Designing a nanobody against a bacterial nucleotidyltransferase family protein: a residue-by-residue review

A methionine on a helix, with a leucine just before it and a glutamate three positions after, is the most distinctive feature of this site. It puts an oily patch and a negative charge side by side. The target is a nucleotidyltransferase family protein from an Armatimonadota bacterium, possibly one domain of a longer chain. The binder is a nanobody, numbered here sequentially along the chain shown, not by an antibody scheme.

Target sequence: MNIVTVLRTLEDLVAEGLLESYAIGGAVAATYYLEPISTQDVDVFIRLPADQRKVVLDPTPILAFLSERGFDTEGEYVMIEGWPVQFLAPPGQLGDEAVEQAETVEADGFPVRIVRAEHLAAIALATGRAKDKARLLMLLEYPQFDRSEFQAIIERHGLRDAWHRFVKEFELEP

Starting nanobody: QVQLQESGGGLVQAGGSLRLSCAASGSIYGIDSMGWYRQAPGKQREFVAISTSTRELYAGSVKGRFTISRDNAKNTVYLQMNSLEPEDTAVYYCNVDDSRGEYWGQGTQVTVSA

The methionine is target Met138, between Leu137 and Glu141. The same helical stretch carries Ala130, Lys131, Lys133 and Ala134, with Arg129 just ahead of it. Beside it runs a loop containing Glu35, Ile37, Ser38, Gln40 and Asp41, and Glu169 and Phe170 lie near the end of the chain. The site therefore mixes small oily surfaces with charges of both signs. The starting nanobody could not be placed reliably on it. Structures and binding changes alike come from a prediction model, and none has been tested in the lab.

The first step made one mutation in CDR3, Asp97Tyr, and was predicted to bind more weakly than the reference, which stayed as it was. The change trades a small negative side chain for a large aromatic one. Neither version had a dependable placement, so there are no contacts with which to explain the loss.

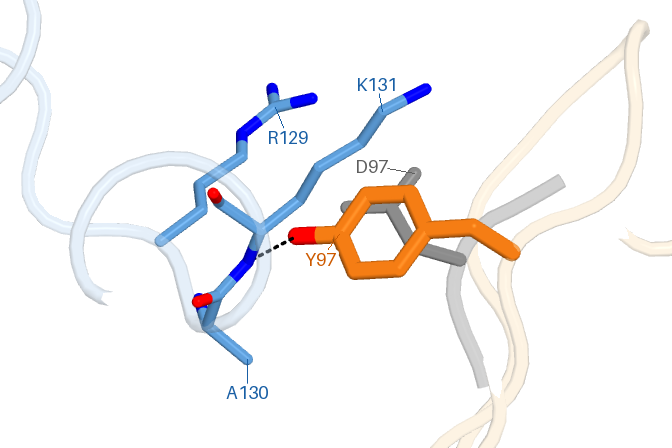
Asp97Tyr in CDR3 of the nanobody, old side chain gray and new one orange, with target residues Arg129, Ala130 and Lys131 in blue. Here and below, any dashes link polar atoms that lie close in one sampled model; a bond that most other predictions lack is treated as absent in the text.

The next step was Ser53Glu, in CDR2. It gave a predicted gain and became the new reference. Ser53 had no reliable placement, whereas Glu53 lay against target Ile37 and Ser38, its side chain hydrogen-bonding to the backbone of Ser38. A likely reason is reach: glutamate is longer than serine and still polar enough to hydrogen-bond with the loop.

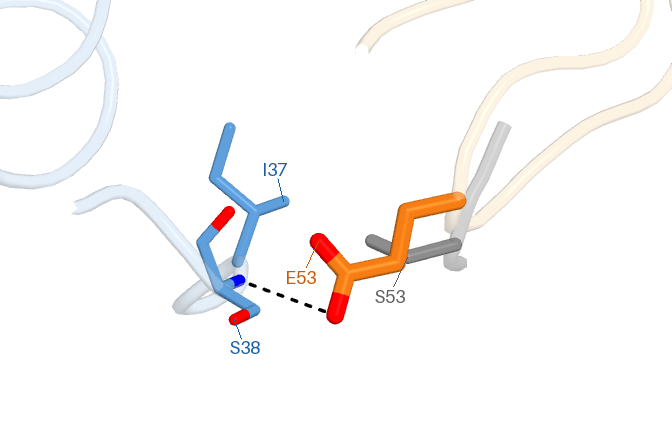
Ser53Glu in CDR2, shown with target residues Ile37 and Ser38.

Four mutations then went in together: Ser33Lys in CDR1, Tyr58Arg in CDR2, and Ser99Asn and Arg100Lys in CDR3. The modelled interaction got much weaker, and the reference was kept. In the reference, Ser33 lightly touched target Lys131 and Tyr58 lightly touched Phe170. Ser99 made a hydrogen bond to Tyr77 through its own backbone, while Arg100 formed a salt bridge with Glu74 and lay against Tyr77. None of the four replacements could be placed with confidence. Ser33Lys brings a positive charge towards Lys131, which may have hurt, but nothing here separates its effect from the other three.

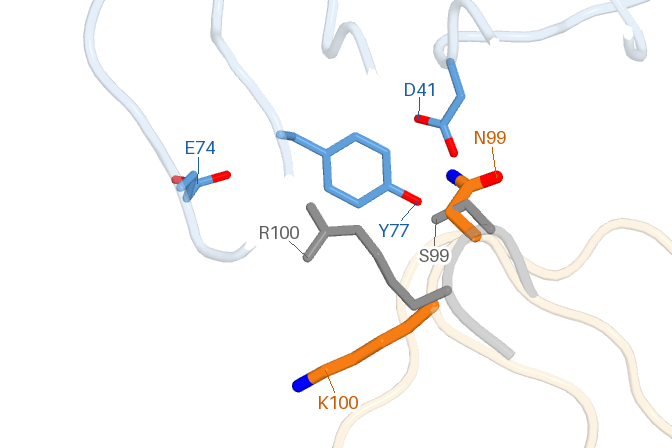
Ser99Asn and Arg100Lys in CDR3, with the variant laid onto the earlier design's pose, near target residues Asp41, Glu74 and Tyr77.

Arg55Lys, in CDR2, was tried next and is expected to reduce affinity, so the reference did not change. Arg55 had rested against target Met138 while forming a salt bridge with Glu141. Lys55 had no dependable placement, even though it carries the same positive charge. Charge alone thus seems not to be enough here; arginine's larger, flatter charged group may suit a spot that is part oily and part acidic.

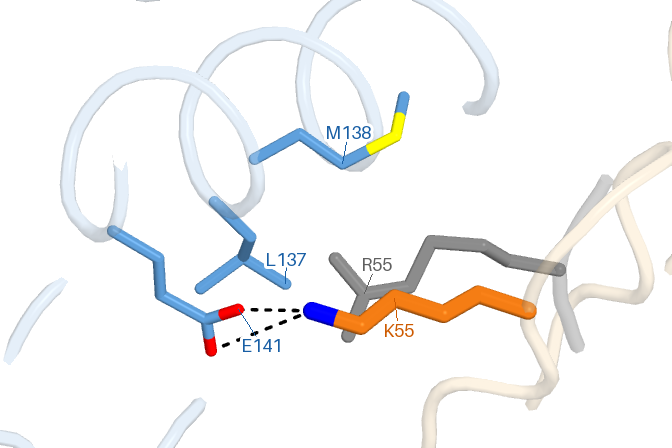
Arg55Lys in CDR2, with target residues Leu137, Met138 and Glu141.

Two positions along in CDR2, the following step made Leu57Phe. This was computed to be strongly favorable, and the phenylalanine was carried forward in a new reference. Leu57 had covered target Ala134 and Leu137; Phe57 covered both and reached Met138 as well. The larger aromatic side chain probably buries more of the oily patch. Elsewhere, nanobody Ile50 gained contact with Ala134, while a backbone hydrogen bond from Phe47 to Glu169 and a salt bridge from Asp97 to Arg129 disappeared. The large predicted gain came in spite of those losses.

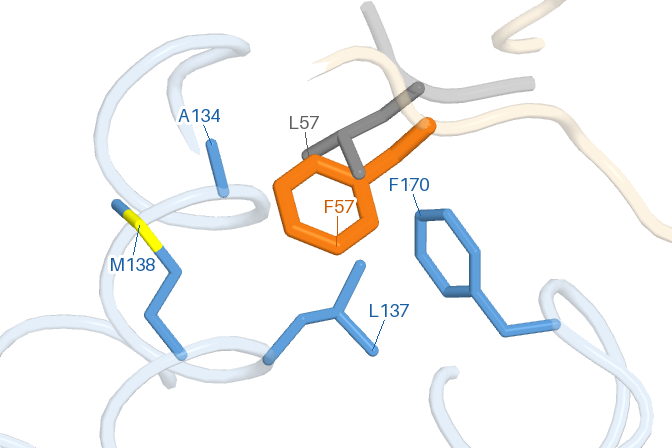
Leu57Phe in CDR2, with target residues Ala134, Leu137, Met138 and Phe170.

Ile28Leu, in CDR1, left predicted binding essentially unchanged, and the reference stood. Neither side chain made a lasting contact with the target. Isoleucine and leucine are also close in size and oiliness, so a flat result is unsurprising.

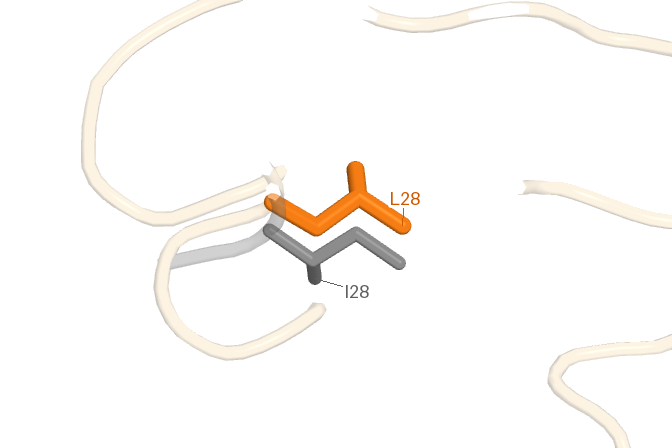
Ile28Leu in CDR1, where no target residue is close enough to be drawn.

The next step returned to CDR2 with Arg55Phe. It brought a large predicted loss and was not kept. Phe55 did find oily neighbors, lying against target Leu137 and Met138, but the salt bridge to Glu141 was gone. Nearby, Phe57 gave up Ala134 and Met138 and turned to Phe170, and Phe47 lost its contact with Lys133. Two new hydrogen bonds, from the backbone of Gly60 to Glu171 and from the side chain of Asp97 to the backbone of Lys131, did not make up for this. The likeliest reading is that an oily ring cannot replace a positive charge beside Glu141.

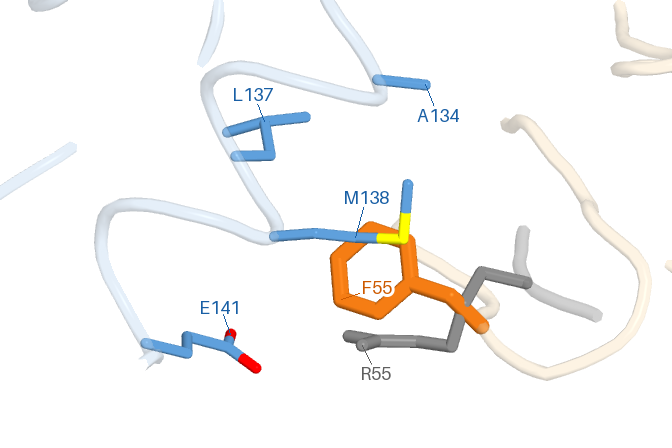
Arg55Phe in CDR2, with target residues Ala134, Leu137, Met138 and Glu141.

Phe57Val tested the neighboring aromatic position. The mutant is predicted to bind far more weakly, leaving the reference in place. Phe57 had been covering target Ala134, Leu137 and Met138, and Val57 could not be placed reliably at all. Valine is oily too, so size is the probable shortfall: it is too small to cover the same patch.

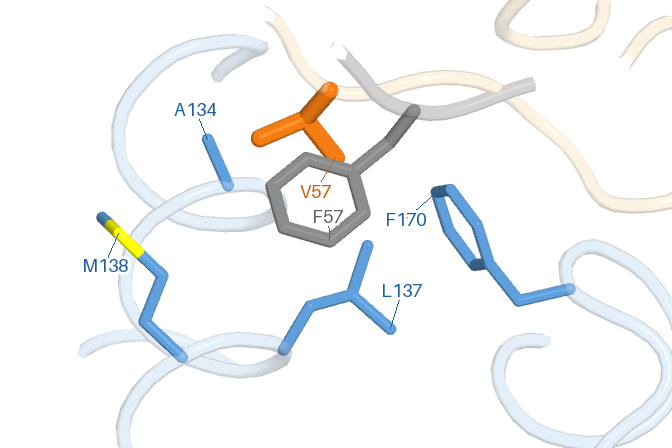
Phe57Val in CDR2, with target residues Ala134, Leu137, Met138 and Phe170.

Ser33Gly, in CDR1, came out about level with the reference, which was retained. Ser33 had only grazed target Lys131, and glycine made no lasting contact, so little was given up. Small shifts occurred around it: Phe47 touched Ala130, Ile50 moved from Ala134 to Lys131, and the side chain of Asp97 hydrogen-bonded to the backbone of Lys131.

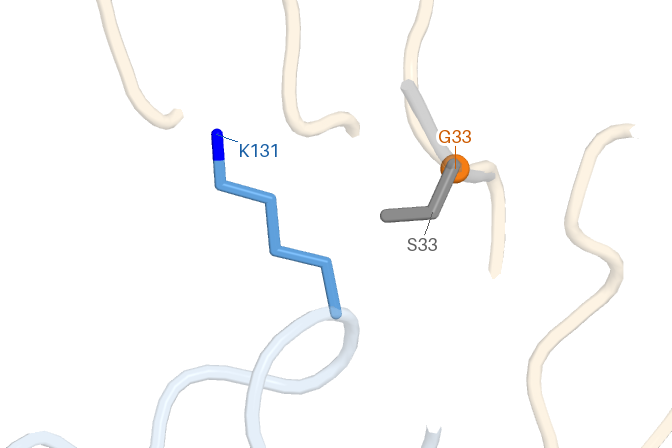
Ser33Gly in CDR1, with target residue Lys131.

In CDR3, Glu102Thr likewise made no real difference to the prediction, and the reference remained. Glu102 had lain against target Arg129, which Thr102 touched only lightly. Opposite charges would suggest a useful pairing, but no salt bridge was modelled there, which may be why so little was lost. Asp97 also picked up a side-chain hydrogen bond to the backbone of Lys131.

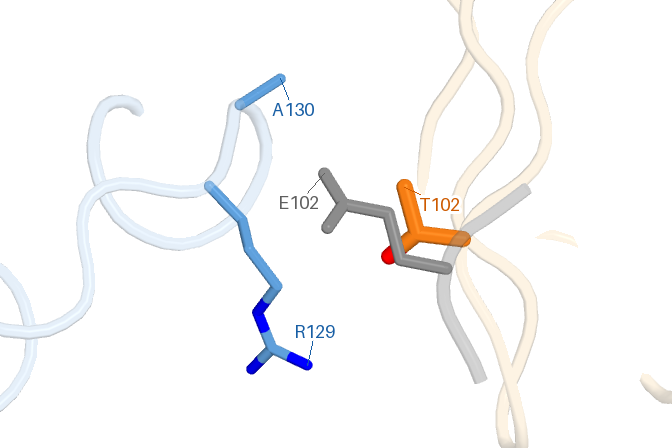
Glu102Thr in CDR3, with target residues Arg129 and Ala130.

The step after that combined Ile28Leu and Gly30His in CDR1, Thr54Val in CDR2 and Gly101Arg in CDR3. Together they are expected to enhance affinity, and all four were carried into a new reference. Gly30 had made no lasting contact, but the His30 side chain hydrogen-bonded to both the backbone and the side chain of target Ser38. Thr54 had only brushed Glu35 and Ile37, while Val54 lay against Met138, as might suit an oily side chain. Leu28 and Arg101 made no steady contact, and Ile28Leu alone had already proved neutral. Elsewhere, Tyr29 gained a hydrogen bond to Asp41, Phe47 a contact with Ala130, and Asp97 a salt bridge with Lys131; Ile50 lost Ala134 and Arg55 lost Met138. His30 and Val54 are plausible contributors, but their shares were never separated.

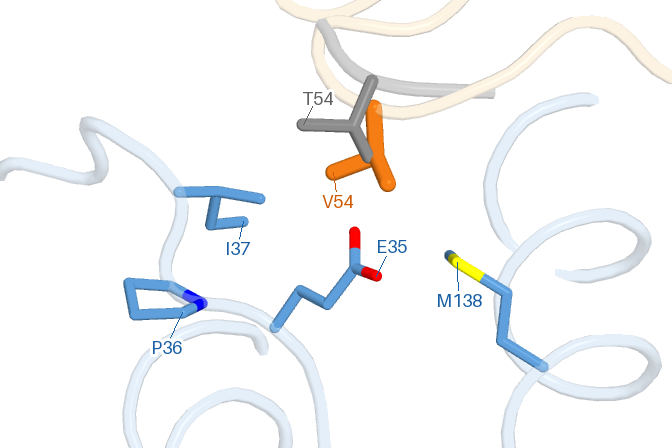
Thr54Val in CDR2, with target residues Glu35, Pro36, Ile37 and Met138.

Arg100Ala, in CDR3, was computed to be unfavorable, and the reference held. Arg100 had formed a salt bridge with target Asp41 and rested against Tyr77; Ala100 only skimmed Tyr77. Losing the charge pairing with Asp41 is the simplest explanation. Val54 gained contact with Ile37 and Asp97 a salt bridge with Arg129, but neither was enough to compensate.

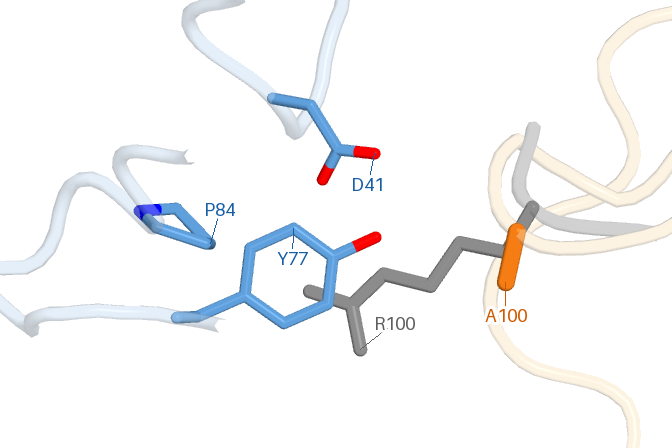
Arg100Ala in CDR3, with target residues Asp41, Tyr77 and Pro84.

With Tyr29Glu, in CDR1, the modelled interaction got weaker, and the tyrosine was kept. Tyr29 had hydrogen-bonded to target Asp41, and Glu29 made no lasting contact. A negative side chain would probably be repelled by the aspartate.

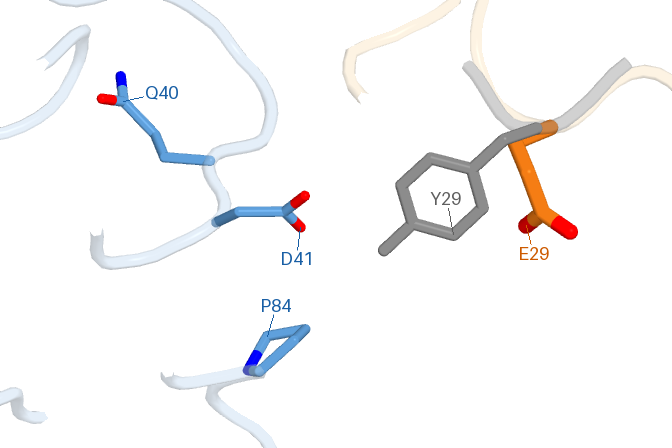
Tyr29Glu in CDR1, with target residues Gln40, Asp41 and Pro84.

Another group of four followed: Tyr29His in CDR1, Val54Gly and Ala59Gly in CDR2, and Ser99Glu in CDR3. The set gave a predicted loss, so the reference was unchanged. His29 kept the hydrogen bond to target Asp41, and Gly59, like Ala59, only lightly touched Glu169 and Phe170. Gly54 lost the contact with Met138. Glu99 replaced a serine that had grazed Asp41 and Lys131; it hydrogen-bonded to Thr39 and to the backbone of Gln40 and Asp41, but also set its negative charge close to that of Asp41. Further away, Tyr37 lost a hydrogen bond to the backbone of Ala130, Phe47 lost its contact with Ala130, and Glu53 lost its bond to the backbone of Ser38. His30 gained Gln40, Arg55 gained Met138 and Arg100 gained contact with Asp41. The missing oily side chain at 54 and the crowded negative charges could both have contributed, but the loss belongs to the group.

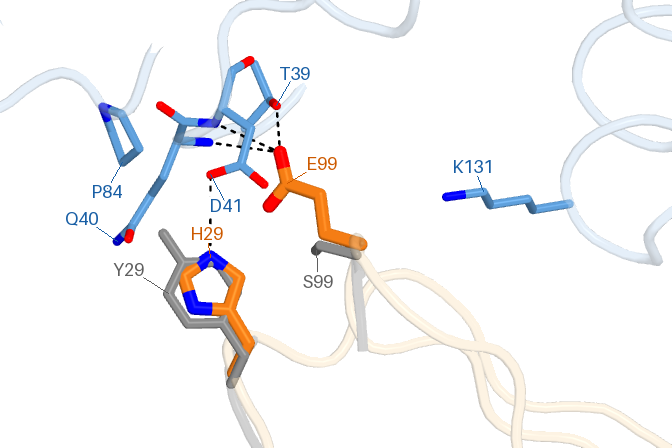
Ser99Glu and Tyr29His, with target residues Thr39, Gln40, Asp41, Pro84 and Lys131.

Glu53Phe and Arg55Trp in CDR2 were then joined with Asp97Glu and Arg100Val in CDR3. The combination is predicted to bind much more weakly, and the reference stayed. Glu53 had hydrogen-bonded to the side chain and backbone of target Ser38, Arg55 had paired with Glu141, Asp97 with Lys131, and Arg100 with Asp41. None of the replacements had a trustworthy placement. Three of the four remove a charge, which probably explains much of the damage, though the individual shares cannot be divided.

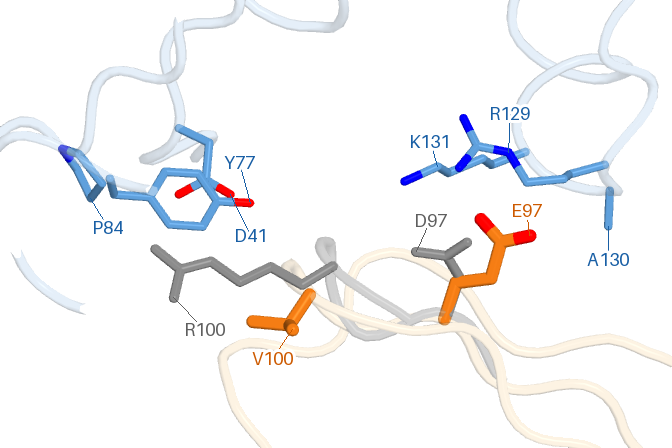
Asp97Glu and Arg100Val in CDR3, with the variant laid onto the earlier design's pose, near target residues Asp41, Tyr77, Pro84, Arg129, Ala130 and Lys131.

The best design overall is therefore the reference that gained Leu28, His30, Val54 and Arg101 together, on top of Glu53 and Phe57. It is predicted to bind far more tightly than the starting nanobody, and its modelled placement is confident.

Best nanobody: QVQLQESGGGLVQAGGSLRLSCAASGSLYHIDSMGWYRQAPGKQREFVAISTEVREFYAGSVKGRFTISRDNAKNTVYLQMNSLEPEDTAVYYCNVDDSRREYWGQGTQVTVSA

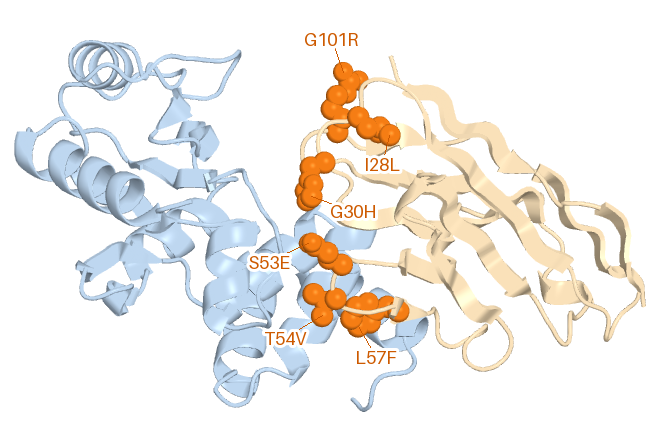
The whole complex, target in pale blue and nanobody in pale orange, with the side chains that differ from the start as orange spheres.

What the predictions favor on this target is an oily center ringed by matched charges. At the center, position 57 wants a large aromatic side chain: phenylalanine did better than leucine, and valine was a poor substitute for it. Next to it, position 55 wants arginine, facing Glu141; lysine and phenylalanine each lost alone, and tryptophan lost within a group. Valine at 54 fits the same oily patch, though it was only ever tested in company.

Along the loop, glutamate at 53 is favored for reaching Ser38, and histidine at 30 appears to help there, with the doubt that it arrived with three other changes. Asp41 calls for a positive or hydrogen-bonding partner: arginine at 100 and tyrosine at 29 serve it, and alanine and glutamate, respectively, were predicted to be worse. Asp97 pairs with Lys131 and is best left alone, although its replacements were tested only before a reliable placement existed or within a group.

Positions 28, 33 and 102 tolerated the single changes tried, so they offer room for other needs. What to avoid is trimming the aromatic at 57, swapping the charges at 55 or 100 for oily side chains, and adding negative charge beside Asp41.